Q: The target is a glutathione S-transferase domain-containing protein from Pseudomonadota: MNRTLYDLTAADGTRFSPYCWRVKLALAHKNLAYETIPWHFTEKEALAASGQGKVPVLLDGANIVSDSQIIADYLERTYPNEASLFGEPPARALSMFVKQWAEMSLHPALAQVVVADIHRRLHPKDQEYFRLTREAMLGRRLEEFDATRHLALERLDLVLRPLRKLLTDQAFLAGEAPNWADHIVFGALQWGRLMSSTPLFQPGDALLGWMERVLGTYGLEDATPAA

The starting nanobody is: EVQLVESGGGLVQPGGSLRLSCAASGFKYPDFLMSWVRQAPGKGLEWIGRIALGGNAKYNPSLKSLVTISRDNSKNTLYLQMNSLRAEDTATYYCAKVSFKVSGTSADDYYLDYWGQGTTVTVSS

Predicted structure:
């Protein structure tokens, strides 16, 4: 076995990247053993061979593959005899809509809740980089997010309503078993759950049940804290 | 139609070993968790363990040292390796497909929706 994933980490060892989680679930879905290398935001030289300065980066033998979607496509092509990440072409096409929705709607809603929490938990060497890049991106100082947390939680609840409704009635976004769409949304909610200073989900929340079903599919239950 | 067919049962002496197989068809086997369950004569069902898509297995703690579950997705086959067998391990052994309850809670969301016919293991001198 010769497979390694660069995996974003907080100071306390929490592996929180939504995009790295997509790849971890994809690797488990494909029954592929791997190890992770913890990576901090400012350790750009560690990724020089990939040609970029962000994770996930997968080393699979001699192959260096970066970007979570490119990694997923690579795994599907390279390991066709394992379970399919995408299923049939219509299911793959719909997962691309889920990707755009998650990145353009779900991630921003979660960021309003967790960005200040993330900053506090990063290694000191990453904190200034994170503040500068995220304040530029979000247009607000990190401290303002604490003051508006309750509004951010209300907006997040609205964004999550369709997911909660759907997952009351079916086991996964993809139906009876998870696919890449489940991995995309799981990565976002895991990011929020791991990094939020307060619980995002009430006991009995359909999303908690769904997240545990995704983890249980891959035997990864021990990789998460309680919500 | 979903079919699960166990094989490999039979008579084995105490202290012996046995490998059971379960051939799966009628569903996308690699997409699902699988489980082994046994029933000793006159007793209730006893869960042995289950195996995740990533190959991680969880076991009944009382049986953990006795059994190993594995799967071969390329052959749609589930395996149960049993070692150091004792008379109390005499039972019918069933392969089952795992599905998730849609209950909205995180606790014990598994159930076994399709079962094989079973294969009988007898441990006797």
């Amino acid at each position: 076995m010769n497979r390694t994933l660069y995996d974003l980490t907080a100071a306390d060892g929490t592996r929180f990247s939504p995009y790295c989680w997509r790849v971890k679930l994809a690797l488990a879905h494909k029954n592929l053993a791997y190890e992770t290398i913890p990576w901090h935001f400012t350790e750009k030289e560690a990724l020089a061979a990939s040609g970029q300065g962000k994770v996930p980066v997968l080393l699979d033998g001699a192959n260096i593959v970066s970007d979570s979607q490119i990694i997923a496509d690579y795994l599907e092509r390279t390991y066709p005899n394992e379970a399919s990440l995408f299923g049939e072409p219509p299911a793959r096409a719909l997962s691309m809509f889920v990707k755009q929705w998650a990145e353009m709607s779900l991630h921003p809603a979660l960021a309003q809740v967790v960005v200040a929490d993330i900053h506090r938990r990063l290694h000191p060497k990453d904190q200034e980089y994170f503040r500068l890049t995220r304040e530029a991106m979000l247009g607000r100082r990190l401290e303002e997010f604490d003051a508006t947390r309750h509004l951010a939680l209300e907006r997040l609840d609205l964004v999550l309503r369709p997911l909660r409704k759907l997952l009351t009635d079916q086991a996964f976004l993809a139906g009876e078993a998870p696919n890449w769409a489940d991995h995309i949304v799981f990565g976002a909610l895991q990011w929020g759950r791991l990094m939020s200073s307060t619980p995002l989900f009430q006991p009995g929340d359909a999303l908690l049940g769904w997240m545990e079903r995704v983890l249980g599919t891959y035997g990864l239950e021990d990789a998460t804290p309680a919500a | 139609e979903v079919q699960l067919v166990e094989s490999g049962g039979g008579l084995v002496q105490p202290g012996g070993s046995l490998r059971l197989s379960c051939a799966a068809s009628g569903f996308k086997y690699p997409d699902f968790l699988m489980s082994w369950v046994r029933q000793a004569p006159g007793k209730g069902l006893e869960w042995i363990g289950r195996i995740a898509l990533g190959g991680n297995a969880k076991y009944n703690p009382s049986l953990k040292s006795l059994v190993t579950i594995s799967r071969d997705n390329s052959k749609n086959t589930l395996y149960l390796q049993m070692n150091s067998l004792r008379a109390e391990d005499t039972a019918t052994y069933y392969c089952a497909k795992v599905s998730f309850k849609v209950s909205g809670t995180s606790a014990d969301d598994y159930y076994l929706d399709y079962w094989g016919q079973g294969t009988t293991v007898t441990v006797s001198s």

How does it sit?

A: The structures and binding effects here may be plausible, but all are computed, not measured. Numbering runs sequentially along each chain, without an antibody scheme.

In the binder's CDR1 loop, Pro30 rests on target Ala83, Phe32 on Glu176 and Ala177, and Leu33 on Thr217. CDR2 follows target Thr217 to Gly219, and binder Lys58 forms a salt bridge with Glu221. In CDR3, Phe100 lies against target Phe172 and Arg213, and Val102 against Thr168 to Ala171. This design is the initial reference, the best so far, from which each mutant is made and against which it is judged.

Q: What does K101Y in CDR3 do?

A: It is predicted to be deleterious. Binder Lys101 only grazes target Arg213, yet with tyrosine there is no reliable pose. So faint a contact does not explain the loss.

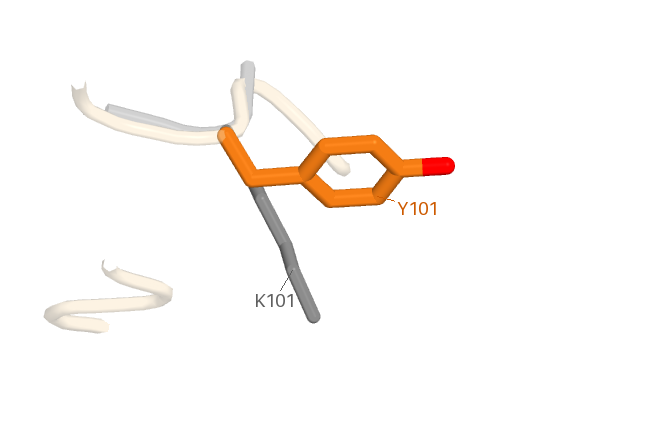
K101Y, with the old side chain gray and the new one orange; target residues, blue in other close-ups, are too distant to be drawn. Only one of the repeated predictions is pictured each time, with dashes for its possible hydrogen bonds; the text counts only contacts that most of the models share.

Q: And A52S/V102I?

A: The prediction is neutral, so the reference stays. Binder Ser52 meets target Tyr218 as alanine does, and Ile102 covers the same stretch as valine, suggesting room for an extra carbon. Elsewhere, the binder gains a hydrogen bond to target Arg213 and loses one to Glu221.

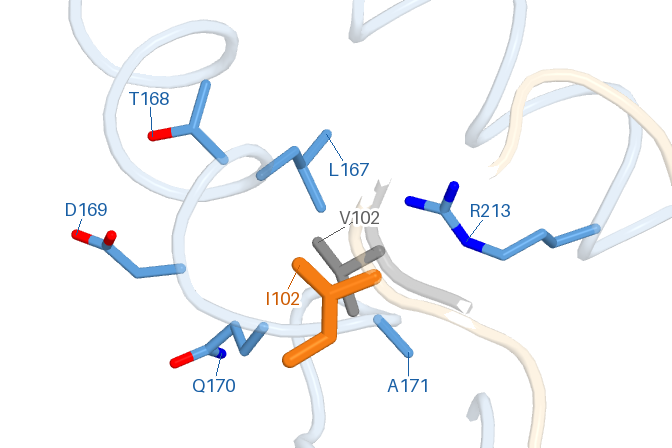
V102I beside target Leu167 to Ala171 and Arg213.

Q: How does F32G/F100Y fare?

A: The modelled interface deteriorates sharply, and the binder cannot be placed with confidence. Glycine removes the ring lying on target Glu176 and Ala177, while tyrosine adds a hydroxyl near Phe172 and Arg213. Either edit could be responsible.

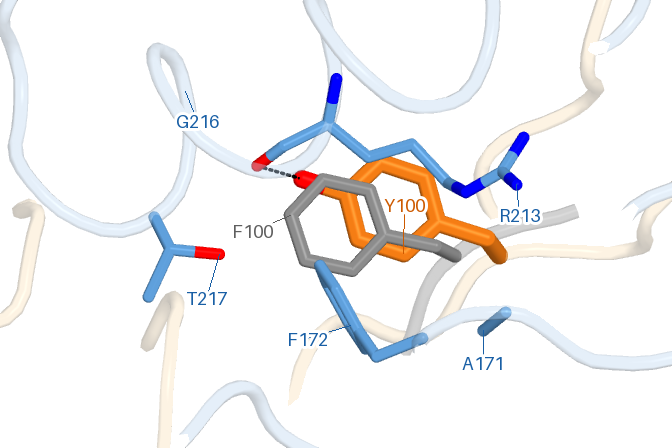
F100Y among target Phe172, Arg213 and Thr217.

Q: What about P30W/L53N?

A: It is predicted to be strongly deleterious, with no dependable pose. A bulky ring replaces the compact proline on target Ala83, and a polar amide replaces the leucine against Thr217 and Tyr218. Crowding and lost hydrophobic contact are both possible causes.

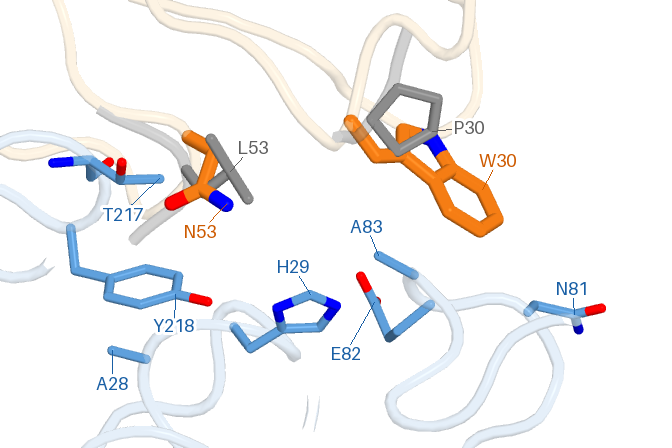
P30W/L53N with target Ala83, Thr217 and Tyr218.

Q: What happens with F32N/V102N?

A: A large deterioration is predicted, and the pose becomes uncertain. Binder Phe32 and Val102 both lay nonpolar surface on the target, around Ala177 and Ala171 respectively. Asparagine may be costly to bury there without hydrogen-bond partners.

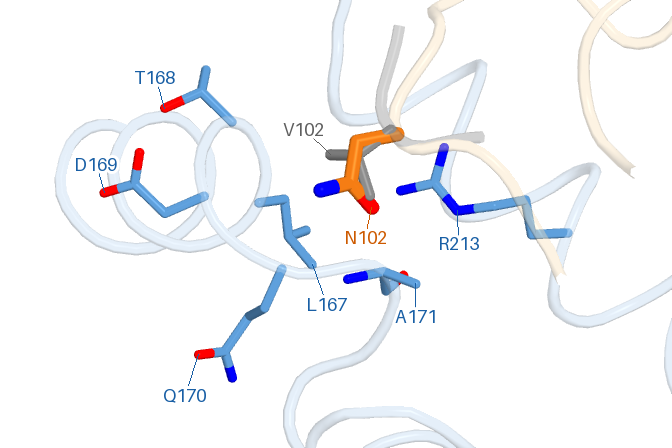
V102N alongside target Leu167 to Ala171.

Q: And D31E/T105Y?

A: This pair is predicted to be neutral and is not kept. Either acid at binder position 31 merely brushes target Ala83, Ser84 and Ala177. Binder Thr105 skims Gly204 and Gly209, and tyrosine only Gly204. Both positions appear peripheral.

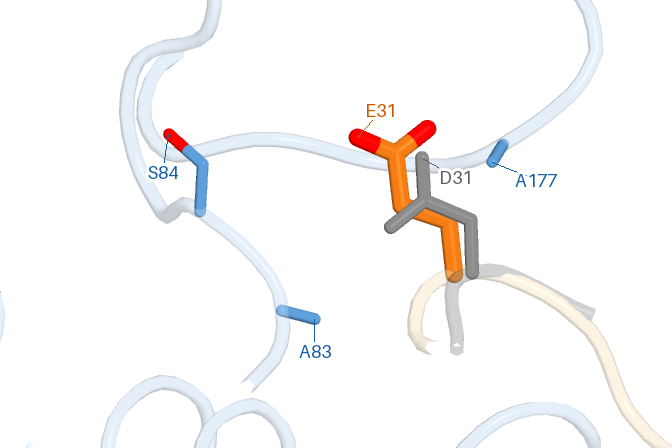
D31E near target Ala83, Ser84 and Ala177.

Q: What comes of F32N/L53N?

A: The modelled interface deteriorates greatly, leaving no trustworthy pose. The ring on target Glu176 and Ala177 and the leucine on Thr217 and Tyr218 both become amides. That fits a need for hydrophobic contact, although neither edit appears alone.

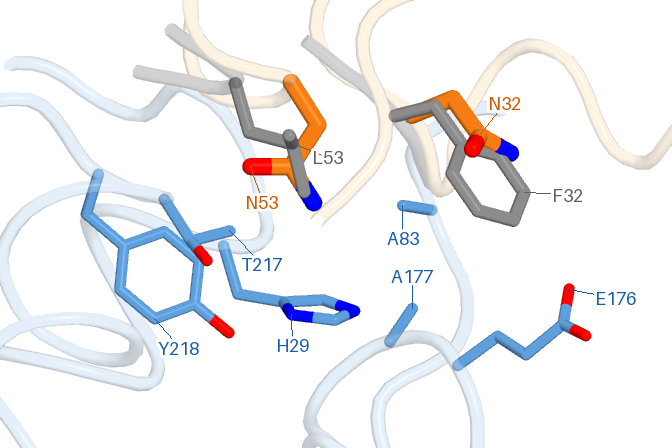
F32N/L53N with target Glu176, Ala177, Thr217 and Tyr218.

Q: How about V102Y/G104S/S106G?

A: These CDR3 edits are predicted to be strongly deleterious, and the binder's placement is unresolved. Tyrosine may be too large for valine's site along target Thr168 to Ala171. Binder Ser106 also gives up its side chain by Glu212, and relocating a glycine could reshape the loop.

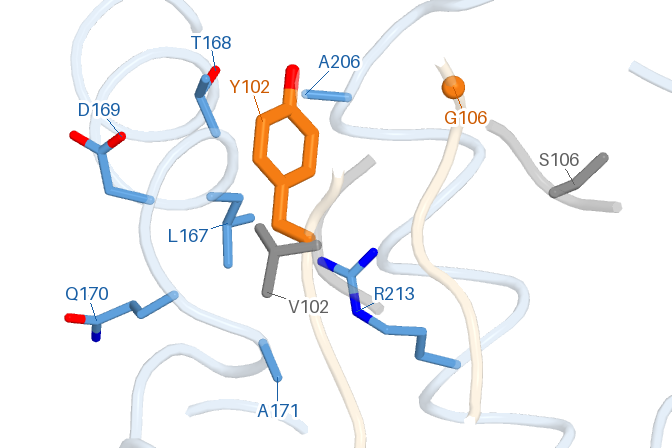
V102Y and S106G laid onto the earlier design's pose, with target Leu167 to Ala171, Ala206 and Arg213.

Q: What does G54N in CDR2 do?

A: It is predicted to be beneficial, and this mutant becomes the reference. Binder Gly54 hardly reaches the target, whereas asparagine settles against Ala28, Tyr218 and Gly219 and hydrogen-bonds to the Tyr218 backbone. Filling that space apparently outweighs losing binder Tyr110's hydrogen bond to Glu221 and Val102's contact with Asp169.

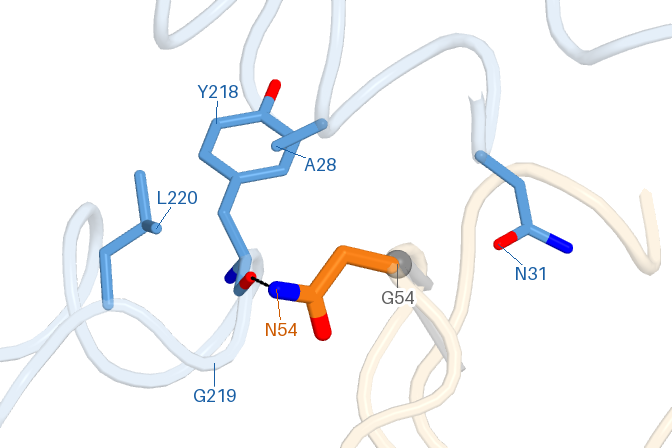
G54N beside target Ala28, Tyr218 and Gly219.

Q: And N54H?

A: The modelled interface deteriorates severely. Asparagine's fit against target Ala28, Tyr218 and Gly219 gives way to no convincing pose. Histidine can also hydrogen-bond, but its ring is probably too large or poorly angled for the Tyr218 backbone.

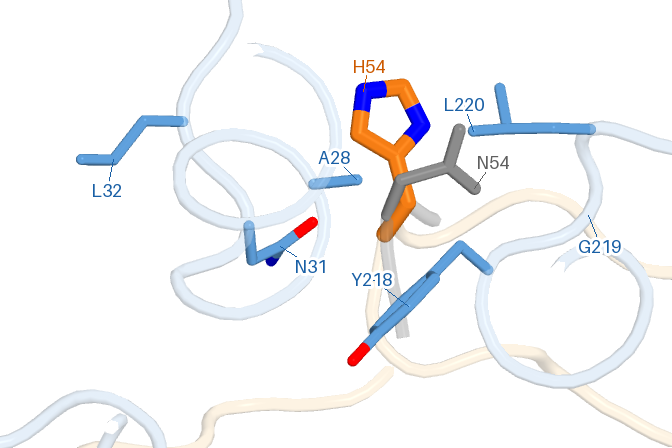
N54H near target Ala28, Asn31 and Tyr218.

Q: How does F100M/Y110F compare?

A: It is predicted to be highly deleterious. Binder Met100 keeps target Phe172 but trades Arg213 for Thr217. Phe110 rests on Gly216, which tyrosine only grazes, and Val102 loses Ala171. A flexible chain may replace a flat ring poorly at 100, but the two effects cannot be separated.

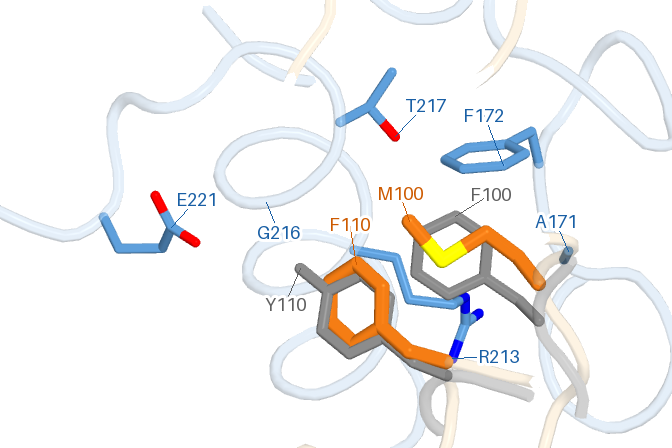
F100M/Y110F with target Phe172, Arg213, Gly216 and Thr217.

Q: What about S99T/D108G?

A: The modelled interface improves, and both edits join the reference. Their own contacts do not explain it: binder position 99 still just brushes target Glu176, and 108 has no lasting partner. CDR3 may settle differently, since its Gly104 gains a backbone hydrogen bond with target Thr168 and its Val102 exchanges Gln170 for Arg213.

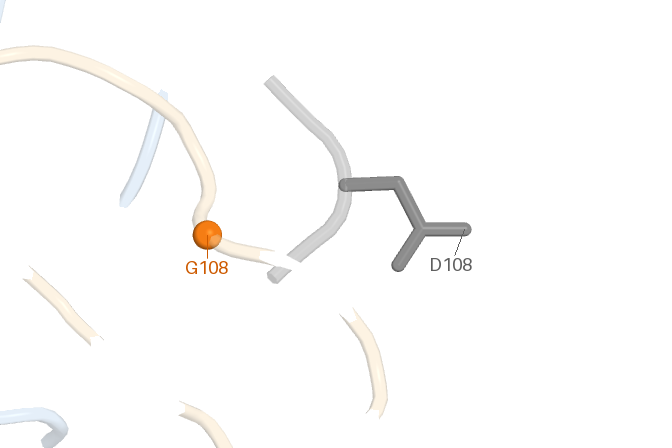
D108G, with the old binder laid onto the new pose and no target residue near enough to draw.

Q: And S106N/D113S?

A: The predicted effect is neutral, leaving the reference unchanged. Binder position 106 stays marginal, near target Arg213. Replacing binder Asp113 removes a negative charge close to target Glu176, which Thr99 now contacts, but any relief of repulsion brings no net gain.

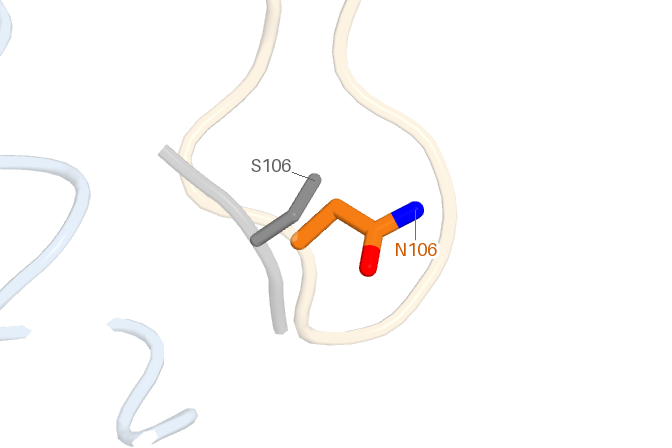
S106N, with no target residue within drawing distance.

Q: What happens with N54S/F100Y?

A: It is predicted to be strongly deleterious. Binder Ser54 keeps the bond to target Tyr218 but loses contact with Gly219. Tyr100 retains phenylalanine's partners and adds hydrogen bonds to the Arg213 and Thr217 backbones. The contacts hardly explain so large a drop, and extra hydrogen bonds evidently guarantee nothing.

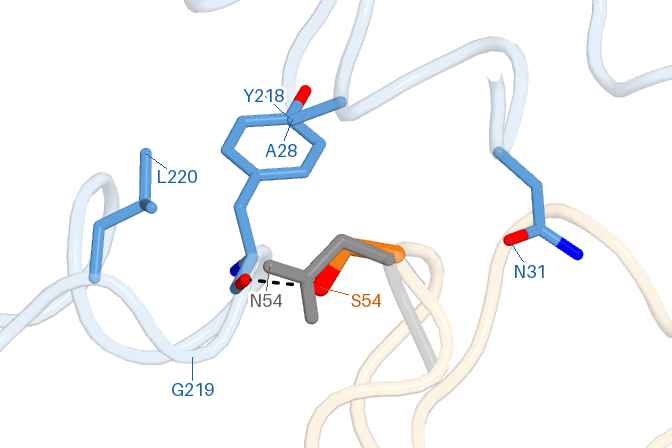
N54S beside target Ala28, Tyr218 and Gly219.

Q: How does D31P/F100W/Y111T fare?

A: It is predicted to be beneficial, and all three edits carry forward. Binder Trp100 keeps target Phe172 and Arg213, adds Gly216 and hydrogen-bonds to Thr217, as suits a broad ring with an NH donor. Pro31 drops aspartate's faint contacts, and position 111 has no steady partner either way.

CDR1 also shifts: Tyr29 gains target Asn81 to Ala83, Pro30 leaves Ala83, and Phe32 leaves Glu176 and Ala177. Tryptophan therefore cannot take sole credit.

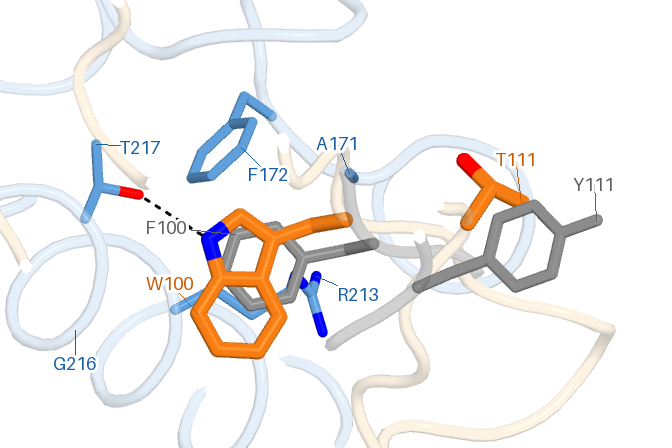
F100W and Y111T with target Phe172, Arg213, Gly216 and Thr217.

Q: And F32W/L33I/G104K?

A: The modelled interface deteriorates, so the reference stands. Binder Phe32 now sits on target His29, Ala83, Thr217 and Tyr218; tryptophan keeps these and adds a bond to the His29 backbone. Ile33 stays on Thr217, while Lys104 loses glycine's light touch on Thr168. Loop strain is possible, but the contacts leave the cause unclear.

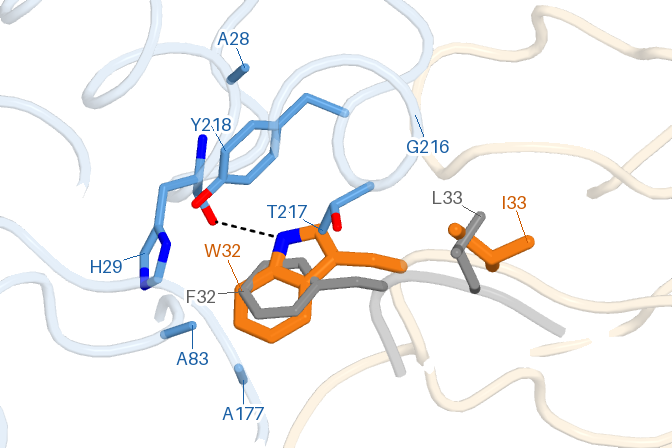
F32W and L33I near target His29, Ala83, Thr217 and Tyr218.

Q: Which design is best overall?

A: The one carrying D31P/G54N/S99T/F100W/D108G/Y111T, predicted to be far better than the start, with a confidently modelled interface: EVQLVESGGGLVQPGGSLRLSCAASGFKYPPFLMSWVRQAPGKGLEWIGRIALNGNAKYNPSLKSLVTISRDNSKNTLYLQMNSLRAEDTATYYCAKVTWKVSGTSAGDYTLDYWGQGTTVTVSS

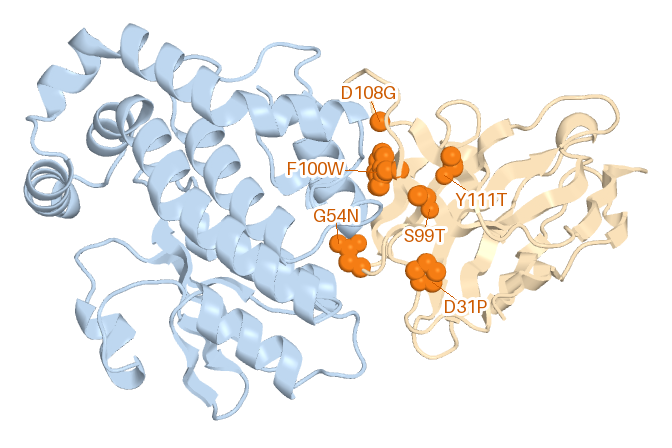
The whole final complex, target pale blue and binder pale orange, with side chains that differ from the start as orange spheres.

Q: What does this target want from a binder?

A: The predictions favor a compact hydrogen-bonding side chain at binder position 54, against the backbone of target Tyr218 and Gly219. Asparagine there is the only gain traced to a single edit. They also favor tryptophan at 100, on target Phe172, Arg213 and Thr217, and valine or isoleucine at 102, along Thr168 to Ala171, though this evidence comes from combined edits.

Around these, binder Tyr29, Phe32, Leu33 and Leu53 supply aromatic or aliphatic packing, Asn56 bonds to the target's Gly219 backbone, and Arg50 pairs with its Glu221.

The predictions disfavor histidine at 54 and tyrosine at 101. Less certainly, they argue against asparagine at 32, 53 or 102, glycine at 32, serine at 54, methionine or tyrosine at 100, and tyrosine at 102.